Reading an antibody interface on an archaeal glutaredoxin domain

The target was an archaeal glutaredoxin domain-containing protein: MDVTIYTKKDCDRCKAMKEFLNKYDISYTEKDIMNPEVGSELVKNDYITEHFCDENECIVITPVINIDGKWMYKEFFGINGFAEYRAKRFFNIG

The starting binder was an antibody Fv with a heavy and a light chain: VH: EVQLQQSGPELVKPGASVKISCKASGYTFTLPAMNWVKQSHGKNLEWIGLINPKKGKTRYNQKFKGKATLTVDKSSRTAYMELLSLTSEDSAVYYCARTQFVSPALDVWGAGTTVTVSS VL: DIQMTQTTSSLSASLGDRVTISCRASQDIRSNLHWYQQKPDGTVNLLIFYADNLQSGVPSRFSGSGSGTDYSLTISNLEQEDIATYFCQQNYGGLKTFGGGTKLEIK

Predicted structure:
Amino acid sequence: MDVTIYTKKDCDRCKAMKEFLNKYDISYTEKDIMNPEVGSELVKNDYITEHFCDENECIVITPVINIDGKWMYKEFFGINGFAEYRAKRFFNIG
Amino acid sequence: EVQLQQSGPELVKPGASVKISCKASGYTFTLPAMNWVKQSHGKNLEWIGLINPKKGKTRYNQKFKGKATLTVDKSSRTAYMELLSLTSEDSAVYYCARTQFVSPALDVWGAGTTVTVSS
Amino acid sequence: DIQMTQTTSSLSASLGDRVTISCRASQDIRSNLHWYQQKPDGTVNLLIFYADNLQSGVPSRFSGSGSGTDYSLTISNLEQEDIATYFCQQNYGGLKTFGGGTKLEIK
Repeated sequence: MDVTIYTKKDCDRCKAMKEFLNKYDISYTEKDIMNPEVGSELVKNDYITEHFCDENECIVITPVINIDGKWMYKEFFGINGFAEYRAKRFFNIG
Repeated sequence: EVQLQQSGPELVKPGASVKISCKASGYTFTLPAMNWVKQSHGKNLEWIGLINPKKGKTRYNQKFKGKATLTVDKSSRTAYMELLSLTSEDSAVYYCARTQFVSPALDVWGAGTTVTVSS
Repeated sequence: DIQMTQTTSSLSASLGDRVTISCRASQDIRSNLHWYQQKPDGTVNLLIFYADNLQSGVPSRFSGSGSGTDYSLTISNLEQEDIATYFCQQNYGGLKTFGGGTKLEIK
């Protein structure tokens, strides 16, 4: 399972996701969106600009999560933020 | 490259209105929001509001509601700001500036349009 | 509403100096703080976003720091082209608010 997360500093949702992945020893690659090459990768992706930016300014919504080439959000996040139960189900934990 | 080209200076009378333009080039116009910023006497910068060009959705600083109206023309990749019922307090330089994709910062600014309100 | 204060309105320094420009928010803005440079001809450039991220194309002698309510822009090895007015801007809570600016002059 190839997990990549796109994060930024001072991102509560990003922190929650990383804490979960670390807690259950799930390997991941982290990419900082403040790196110009990373930001450029995301803004050029039509799926990301259609689904992962806010409707007012089109600022990217973090974390952006890719697992085995598939972009994911609601598998881990609900209205109240990080949904640990959903994440456990996705990764088949306990 | 990415550019925001603003319309030329305006000399207008009190009570009139003015519409200034900001033409974008070098990027996908419909993705980033276009912001407008007022600068009085080369000093204070005030955010007026923004428009998302895709659907024309606007957000205004409450101070400028009723004073400024933001619109876009997608076909010409141009954003507009109309200022109504002008007074001497509206004399300023007005900038357009786009929102960055990775942050709410304004990463590209126009050169500014000077509006002078005099009798 | 969040107030942004740049207490120093004007600053003089020599070429090669290290200068620090301060910006204070009236409440915690969680690093939602950006720095702009306005050249004498009116040209505005984004320098730093989210407190400490250097914008692409900006010289590495510019850096940002701070958290909570207190933020700083540092210019190392001051150059002639750095003559400008520097503004901070916050975006926490939906409104974009600018500081009053700090004019940097080189003697």

Residues are numbered sequentially along each chain, with no antibody numbering scheme, and binder residues are marked heavy or light. All structures were computed and all effects came from comparing modelled complexes, so nothing was measured.

The site spanned several loops and helices. The heavy chain met the target's acidic loop from Asp54 to Glu57 and a largely nonpolar patch around Leu42, Val43 and Val60. The light chain faced target Lys8 to Asp12, along with Met34. Each variant was made from the best design so far, the incumbent, and compared with it.

Heavy Ala33Thr, in CDR-H1, was predicted to be severely damaging. Alanine had rested against target Glu57 and shared a backbone hydrogen bond with it. Threonine kept the packing but lost the bond, and heavy Thr99 also lost its hold on Glu57. A branched side chain probably crowded the space around this glutamate.

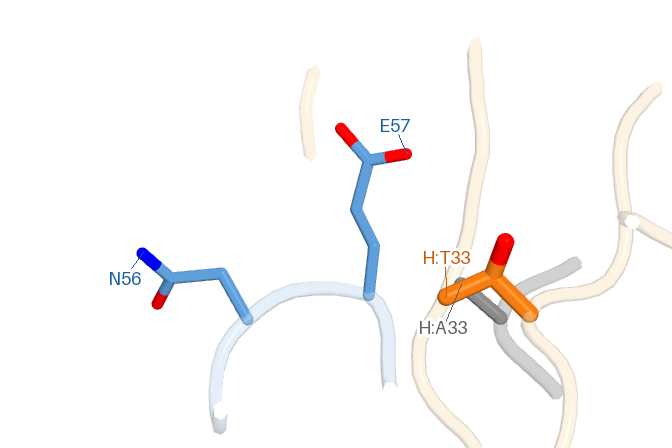
Heavy Ala33Thr beside target Asn56 and Glu57, with the old side chain gray, the new one orange and target residues blue. Here and below, any dashes link polar atoms that lie close in one sampled model; the text goes by what most predictions agree on, which may be fewer bonds.

The pair heavy Arg59Lys and heavy Phe101Leu was expected to hurt. In CDR-H2, the arginine had lain against target Asn56 and formed a salt bridge with Glu57, whereas lysine made no lasting contact. In CDR-H3, the phenylalanine had touched target Leu42, Val43, Thr49, Cys58 and Val60, with a backbone hydrogen bond to Val60. Leucine reached only Val43 and Cys58. Either swap could have contributed.

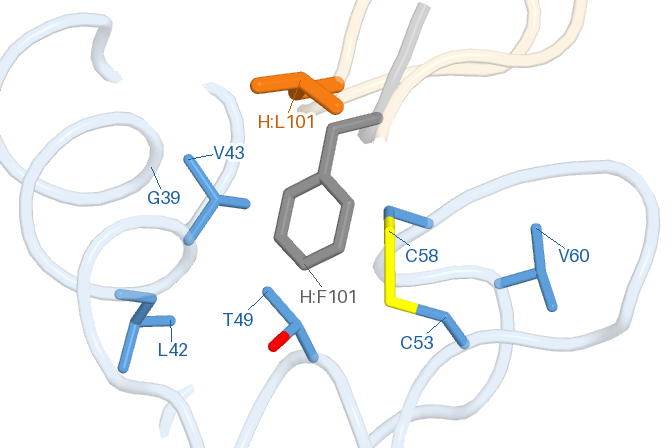
Heavy Phe101Leu among target Leu42, Val43, Thr49, Cys58 and Val60.

Heavy Phe101Ile, made alone, was predicted to destabilize the complex greatly. Of the ring's contacts only target Val43 survived, and the backbone bond to Val60 disappeared. Isoleucine is hydrophobic too, but it is shorter and branches near the backbone, so it presumably could not span the patch as a flat ring did.

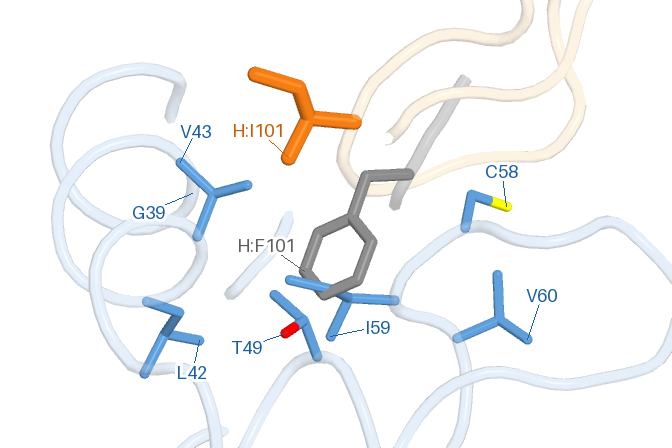
Heavy Phe101Ile with target Leu42, Val43, Thr49, Cys58 and Val60.

With heavy Lys55Asn, in CDR-H2, the antibody was predicted to bind better. Lysine had found no stable partner, while asparagine hydrogen-bonded to the backbone of target Glu55. Neighboring heavy Lys54 gained bonds to the backbone of target Thr49 and Glu50. These gains apparently outweighed the loss of heavy Arg59's salt bridge and of a bond from heavy Asn52 to target Asn56. Even beside an acidic loop, a short neutral amide could be more useful than a positive charge. This variant became the incumbent.

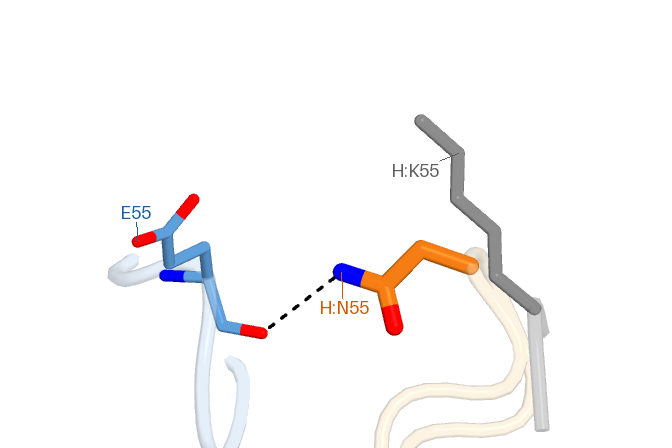
Heavy Lys55Asn next to target Glu55.

Combining heavy Ala33Arg with light Asn53Val, in CDR-L2, was expected to hurt badly. Arginine reached the backbone of target Asp54 and Glu55 and lay against Asn56 and Glu57, but alanine's backbone bond to Glu57 was gone. Heavy Asn52 and heavy Lys54 also lost bonds to the target backbone. Light Val53 touched target Met34 just as asparagine had. Bulk at heavy 33 was the likelier cause, although the pairing left that unproven.

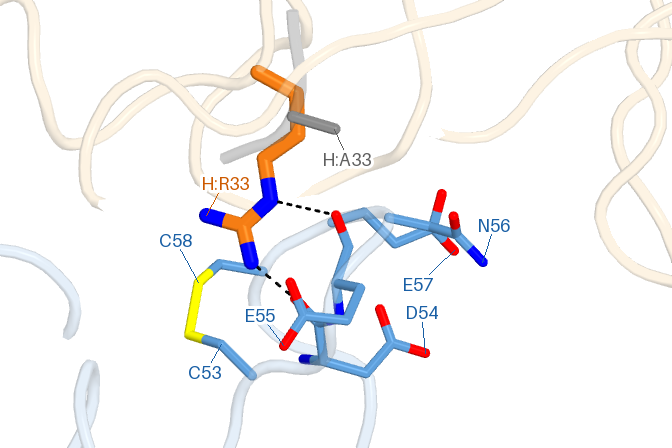
Heavy Ala33Arg against the target loop from Cys53 to Cys58.

A variant carrying heavy Ala33Lys and heavy Lys54Arg was predicted to bind far worse. The original residues had held the backbone of target Glu57 and of Thr49 and Glu50, respectively. The variant could not be placed reliably on the target, so its contacts offered no explanation. The result was consistent with crowding at heavy 33 but did not separate the swaps.

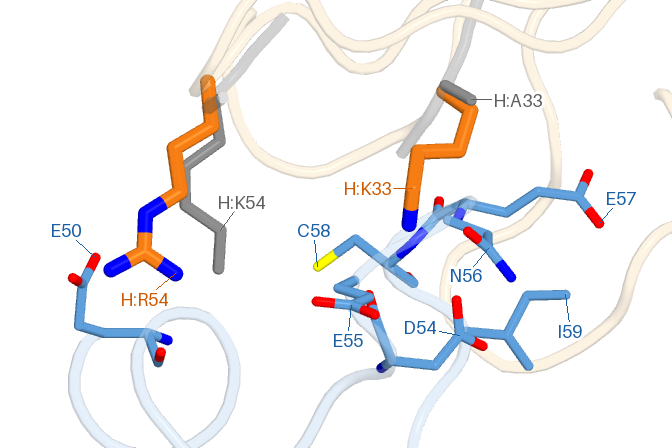
Heavy Ala33Lys and heavy Lys54Arg, laid onto the earlier design's pose, near target Glu50 and Asp54 to Ile59.

Together, heavy Pro32His in CDR-H1 and light Ile29Val in CDR-L1 were predicted to be advantageous. Proline had grazed target Glu57 and Cys58, histidine grazed only Glu57, and neither residue at light 29 had a steady contact. Elsewhere, heavy Val102 gained packing with target Met34, and light Arg30 gained packing with Asp10 and a salt bridge to Asp12, while heavy Lys54 lost its bond to Glu50. The swaps may have adjusted how the loops sat, but neither could be credited alone. Both entered the incumbent.

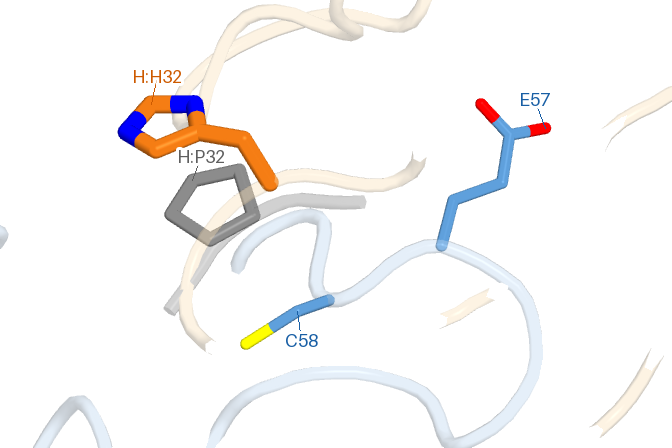
Heavy Pro32His near target Glu57 and Cys58.

Light Tyr92Arg, in CDR-L3, was predicted to be tolerated, with little change either way. Neither side chain engaged the target consistently, so the added charge seemingly had nothing to pair with. The incumbent kept its tyrosine.

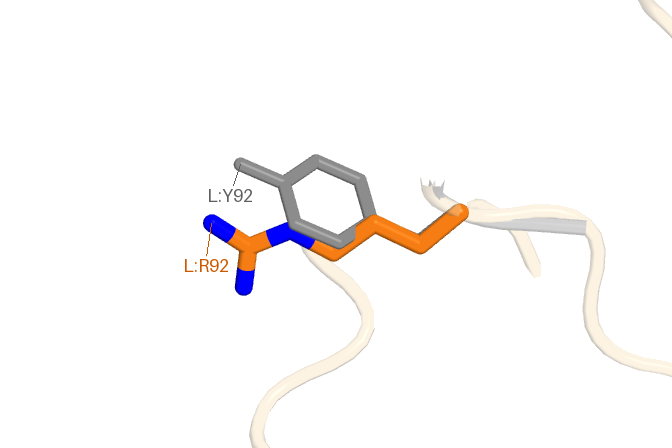
Light Tyr92Arg, with no target residue close enough to be drawn.

Light Arg30Tyr, in CDR-L1, was predicted to destabilize the complex. Arginine had packed against target Asp10 and formed salt bridges with both Asp10 and Asp12. Tyrosine only brushed Asp10, and light Ser31 lost its hydrogen bond to that residue. A few new contacts elsewhere evidently did not make up for leaving the two carboxylates without their positive partner.

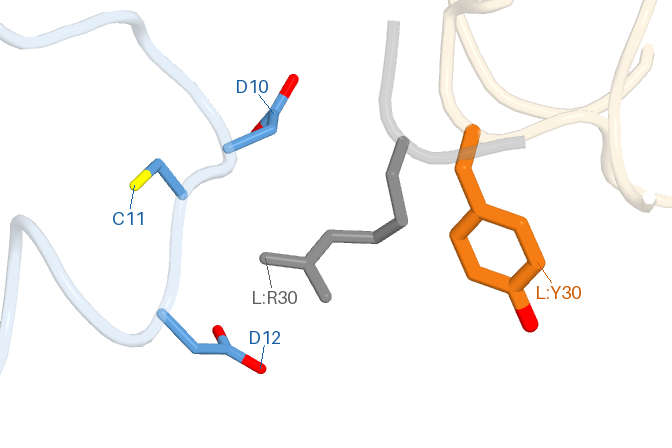
Light Arg30Tyr beside target Asp10, Cys11 and Asp12.

For heavy Thr99Asp, in CDR-H3, the prediction was worse binding. Threonine had hydrogen-bonded to target Glu57 and packed against both it and Ile59. Aspartate retained the Ile59 contact but put a negative charge beside the glutamate, probably exchanging an attraction for a repulsion.

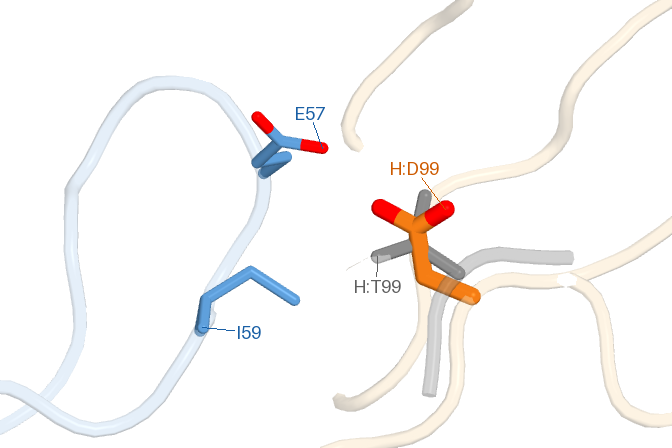
Heavy Thr99Asp with target Glu57 and Ile59.

Light Arg30Lys with light Asn53Asp was predicted to be damaging. Light Asp53 stayed against target Met34 and added a salt bridge to Lys9. Light Lys30, however, made only glancing contact with target Asp10 and formed neither of arginine's salt bridges. A broad guanidinium group may bridge two carboxylates more readily than a single amine, though this variant did not isolate that effect.

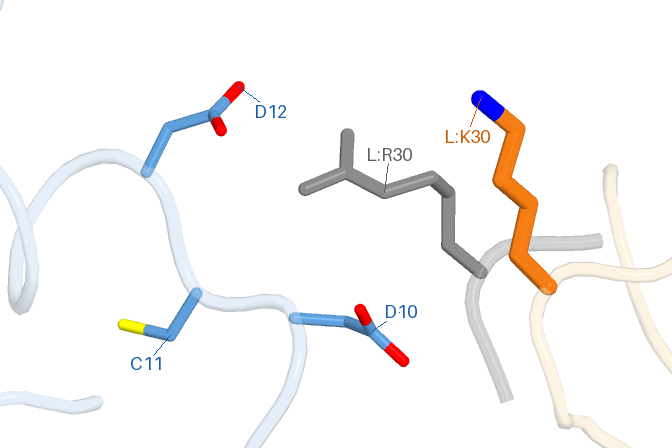
Light Arg30Lys near target Asp10, Cys11 and Asp12.

Heavy Phe101Trp was expected to hurt greatly. Tryptophan preserved the backbone bond to target Val60 and the packing with Leu42, Val43, Ile48 and Val60, but lost Thr49 and Cys58. Across the interface, light Ser31 and light Tyr50 lost contacts with target Lys8 to Asp10. The larger ring may have shifted the whole antibody, which suggested that shape mattered here as well as aromatic character.

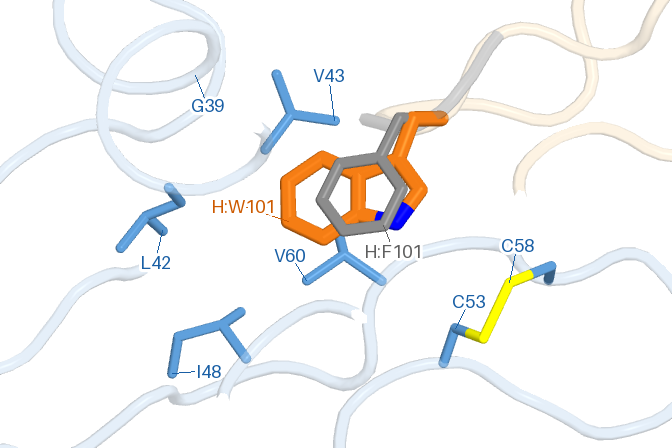
Heavy Phe101Trp among target Leu42, Val43, Ile48, Cys58 and Val60.

Heavy Pro104Gly, in CDR-H3, was predicted to stabilize the complex. Proline had packed against target Ile59, which glycine scarcely reached, so the contacts did not explain the gain. Freeing the backbone from proline's ring may have let the loop settle more comfortably. The swap was carried into the incumbent.

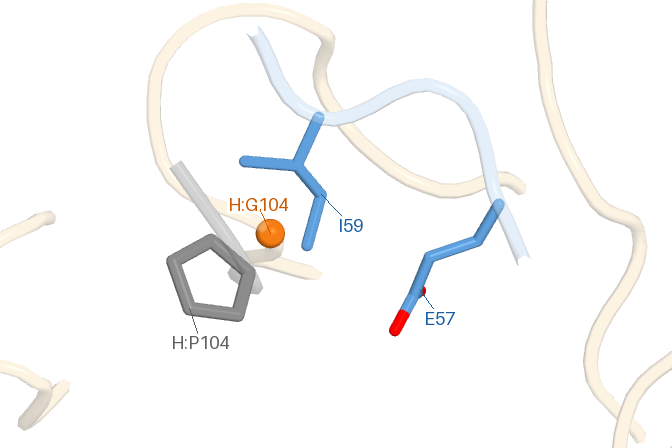
Heavy Pro104Gly near target Glu57 and Ile59.

The swap heavy Thr99Leu was predicted to be damaging. Leucine still touched target Glu57 but could not hydrogen-bond to it, and the packing with Ile59 was lost. Read alongside the aspartate variant, this pointed to a preference for a small, uncharged hydrogen-bond donor.

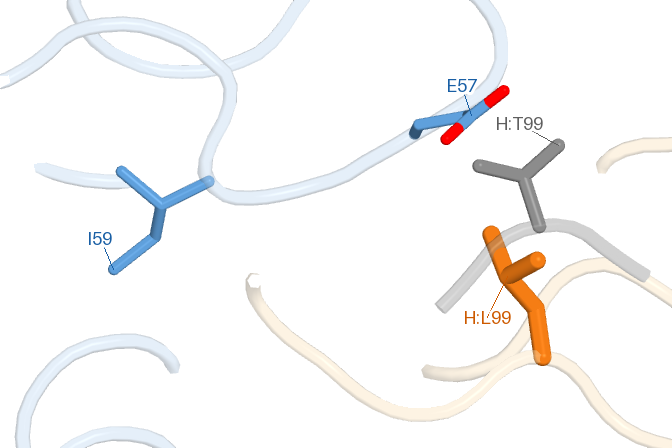
Heavy Thr99Leu beside target Glu57 and Ile59.

Light Arg30Tyr, now in the design carrying heavy Gly104, was again predicted to bind worse. This time the ring did pack against target Asp10, but both salt bridges were still missing. Packing alone appeared to be a poor substitute for charge pairing.

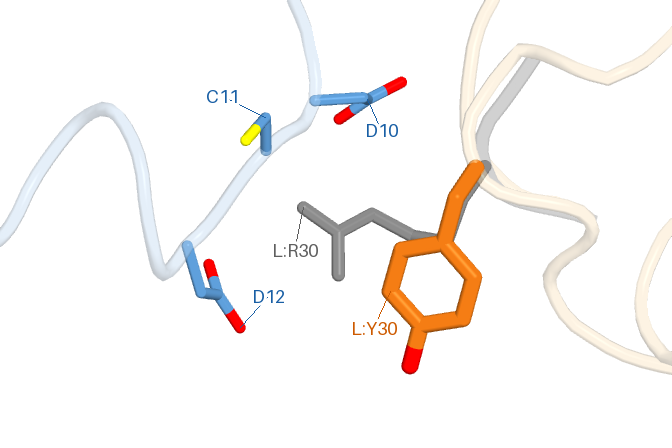
Light Arg30Tyr with target Asp10, Cys11 and Asp12.

Heavy Arg59Leu was expected to make little difference. Having already lost its salt bridge, the arginine merely leaned on target Asn56, and leucine gave up that contact at no clear cost. The position seemed dispensable in this background, and the incumbent stayed as it was.

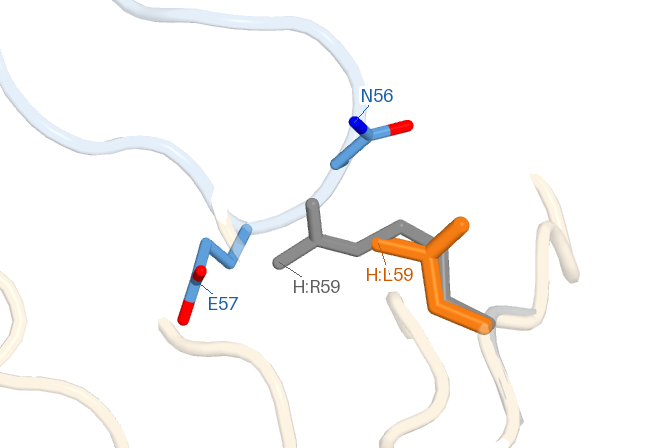
Heavy Arg59Leu near target Asn56 and Glu57.

Heavy Phe101Ile together with heavy Gly104Pro was predicted to be strongly damaging. Proline regained its packing with target Ile59. Isoleucine kept the backbone bond to target Val60 this time, yet packed only against Val43. Each swap had been the poorer choice in an earlier single comparison, so both probably contributed.

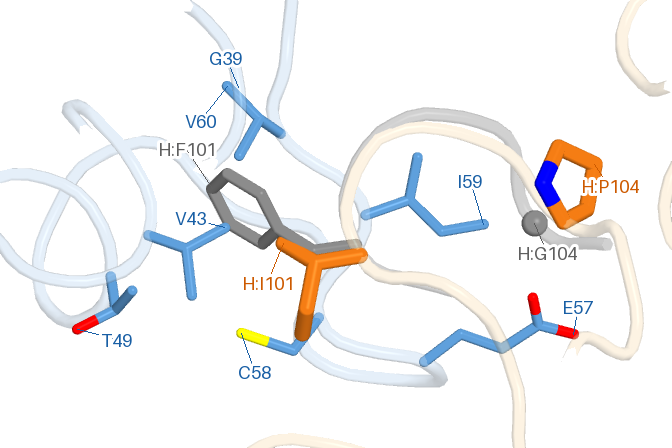
Heavy Phe101Ile and heavy Gly104Pro with target Val43, Thr49 and Glu57 to Val60.

The best design overall carried heavy Pro32His, heavy Lys55Asn, heavy Pro104Gly and light Ile29Val. It was predicted to bind far better than the starting antibody, with a confidently modelled interface.

Its sequence was: VH: EVQLQQSGPELVKPGASVKISCKASGYTFTLHAMNWVKQSHGKNLEWIGLINPKNGKTRYNQKFKGKATLTVDKSSRTAYMELLSLTSEDSAVYYCARTQFVSGALDVWGAGTTVTVSS VL: DIQMTQTTSSLSASLGDRVTISCRASQDVRSNLHWYQQKPDGTVNLLIFYADNLQSGVPSRFSGSGSGTDYSLTISNLEQEDIATYFCQQNYGGLKTFGGGTKLEIK

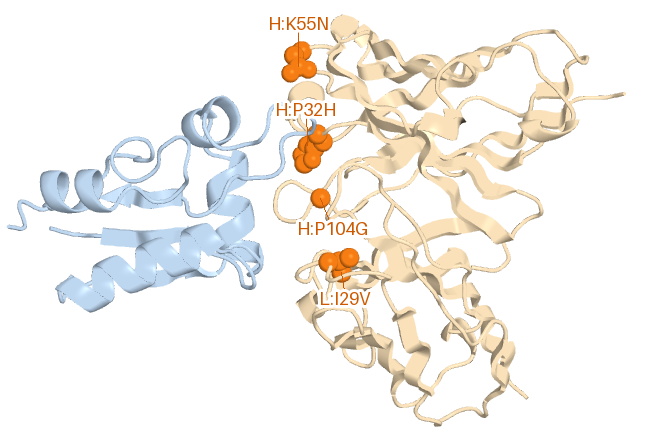
The whole final complex, with the target pale blue, the binder pale orange and the side chains that differ from the start as orange spheres.

For this target, the predictions favored phenylalanine at heavy 101, spread across target Leu42, Val43, Thr49, Cys58 and Val60. Around target Glu57 they favored a small alanine at heavy 33 and a neutral hydrogen-bonding threonine at heavy 99, with light Lys96 supplying a salt bridge. They also favored asparagine at heavy 55 to meet the backbone of target Glu55, arginine at light 30 to pair with target Asp10 and Asp12, and glycine over proline at heavy 104. Heavy His32 and light Val29 were supported only as a pair, while heavy 59 and light 92 each tolerated a swap. The choices to avoid, by these predictions, were added bulk at heavy 33, an acidic or larger nonpolar residue at heavy 99, an aliphatic side chain or larger ring at heavy 101, and giving up the salt bridges at light 30.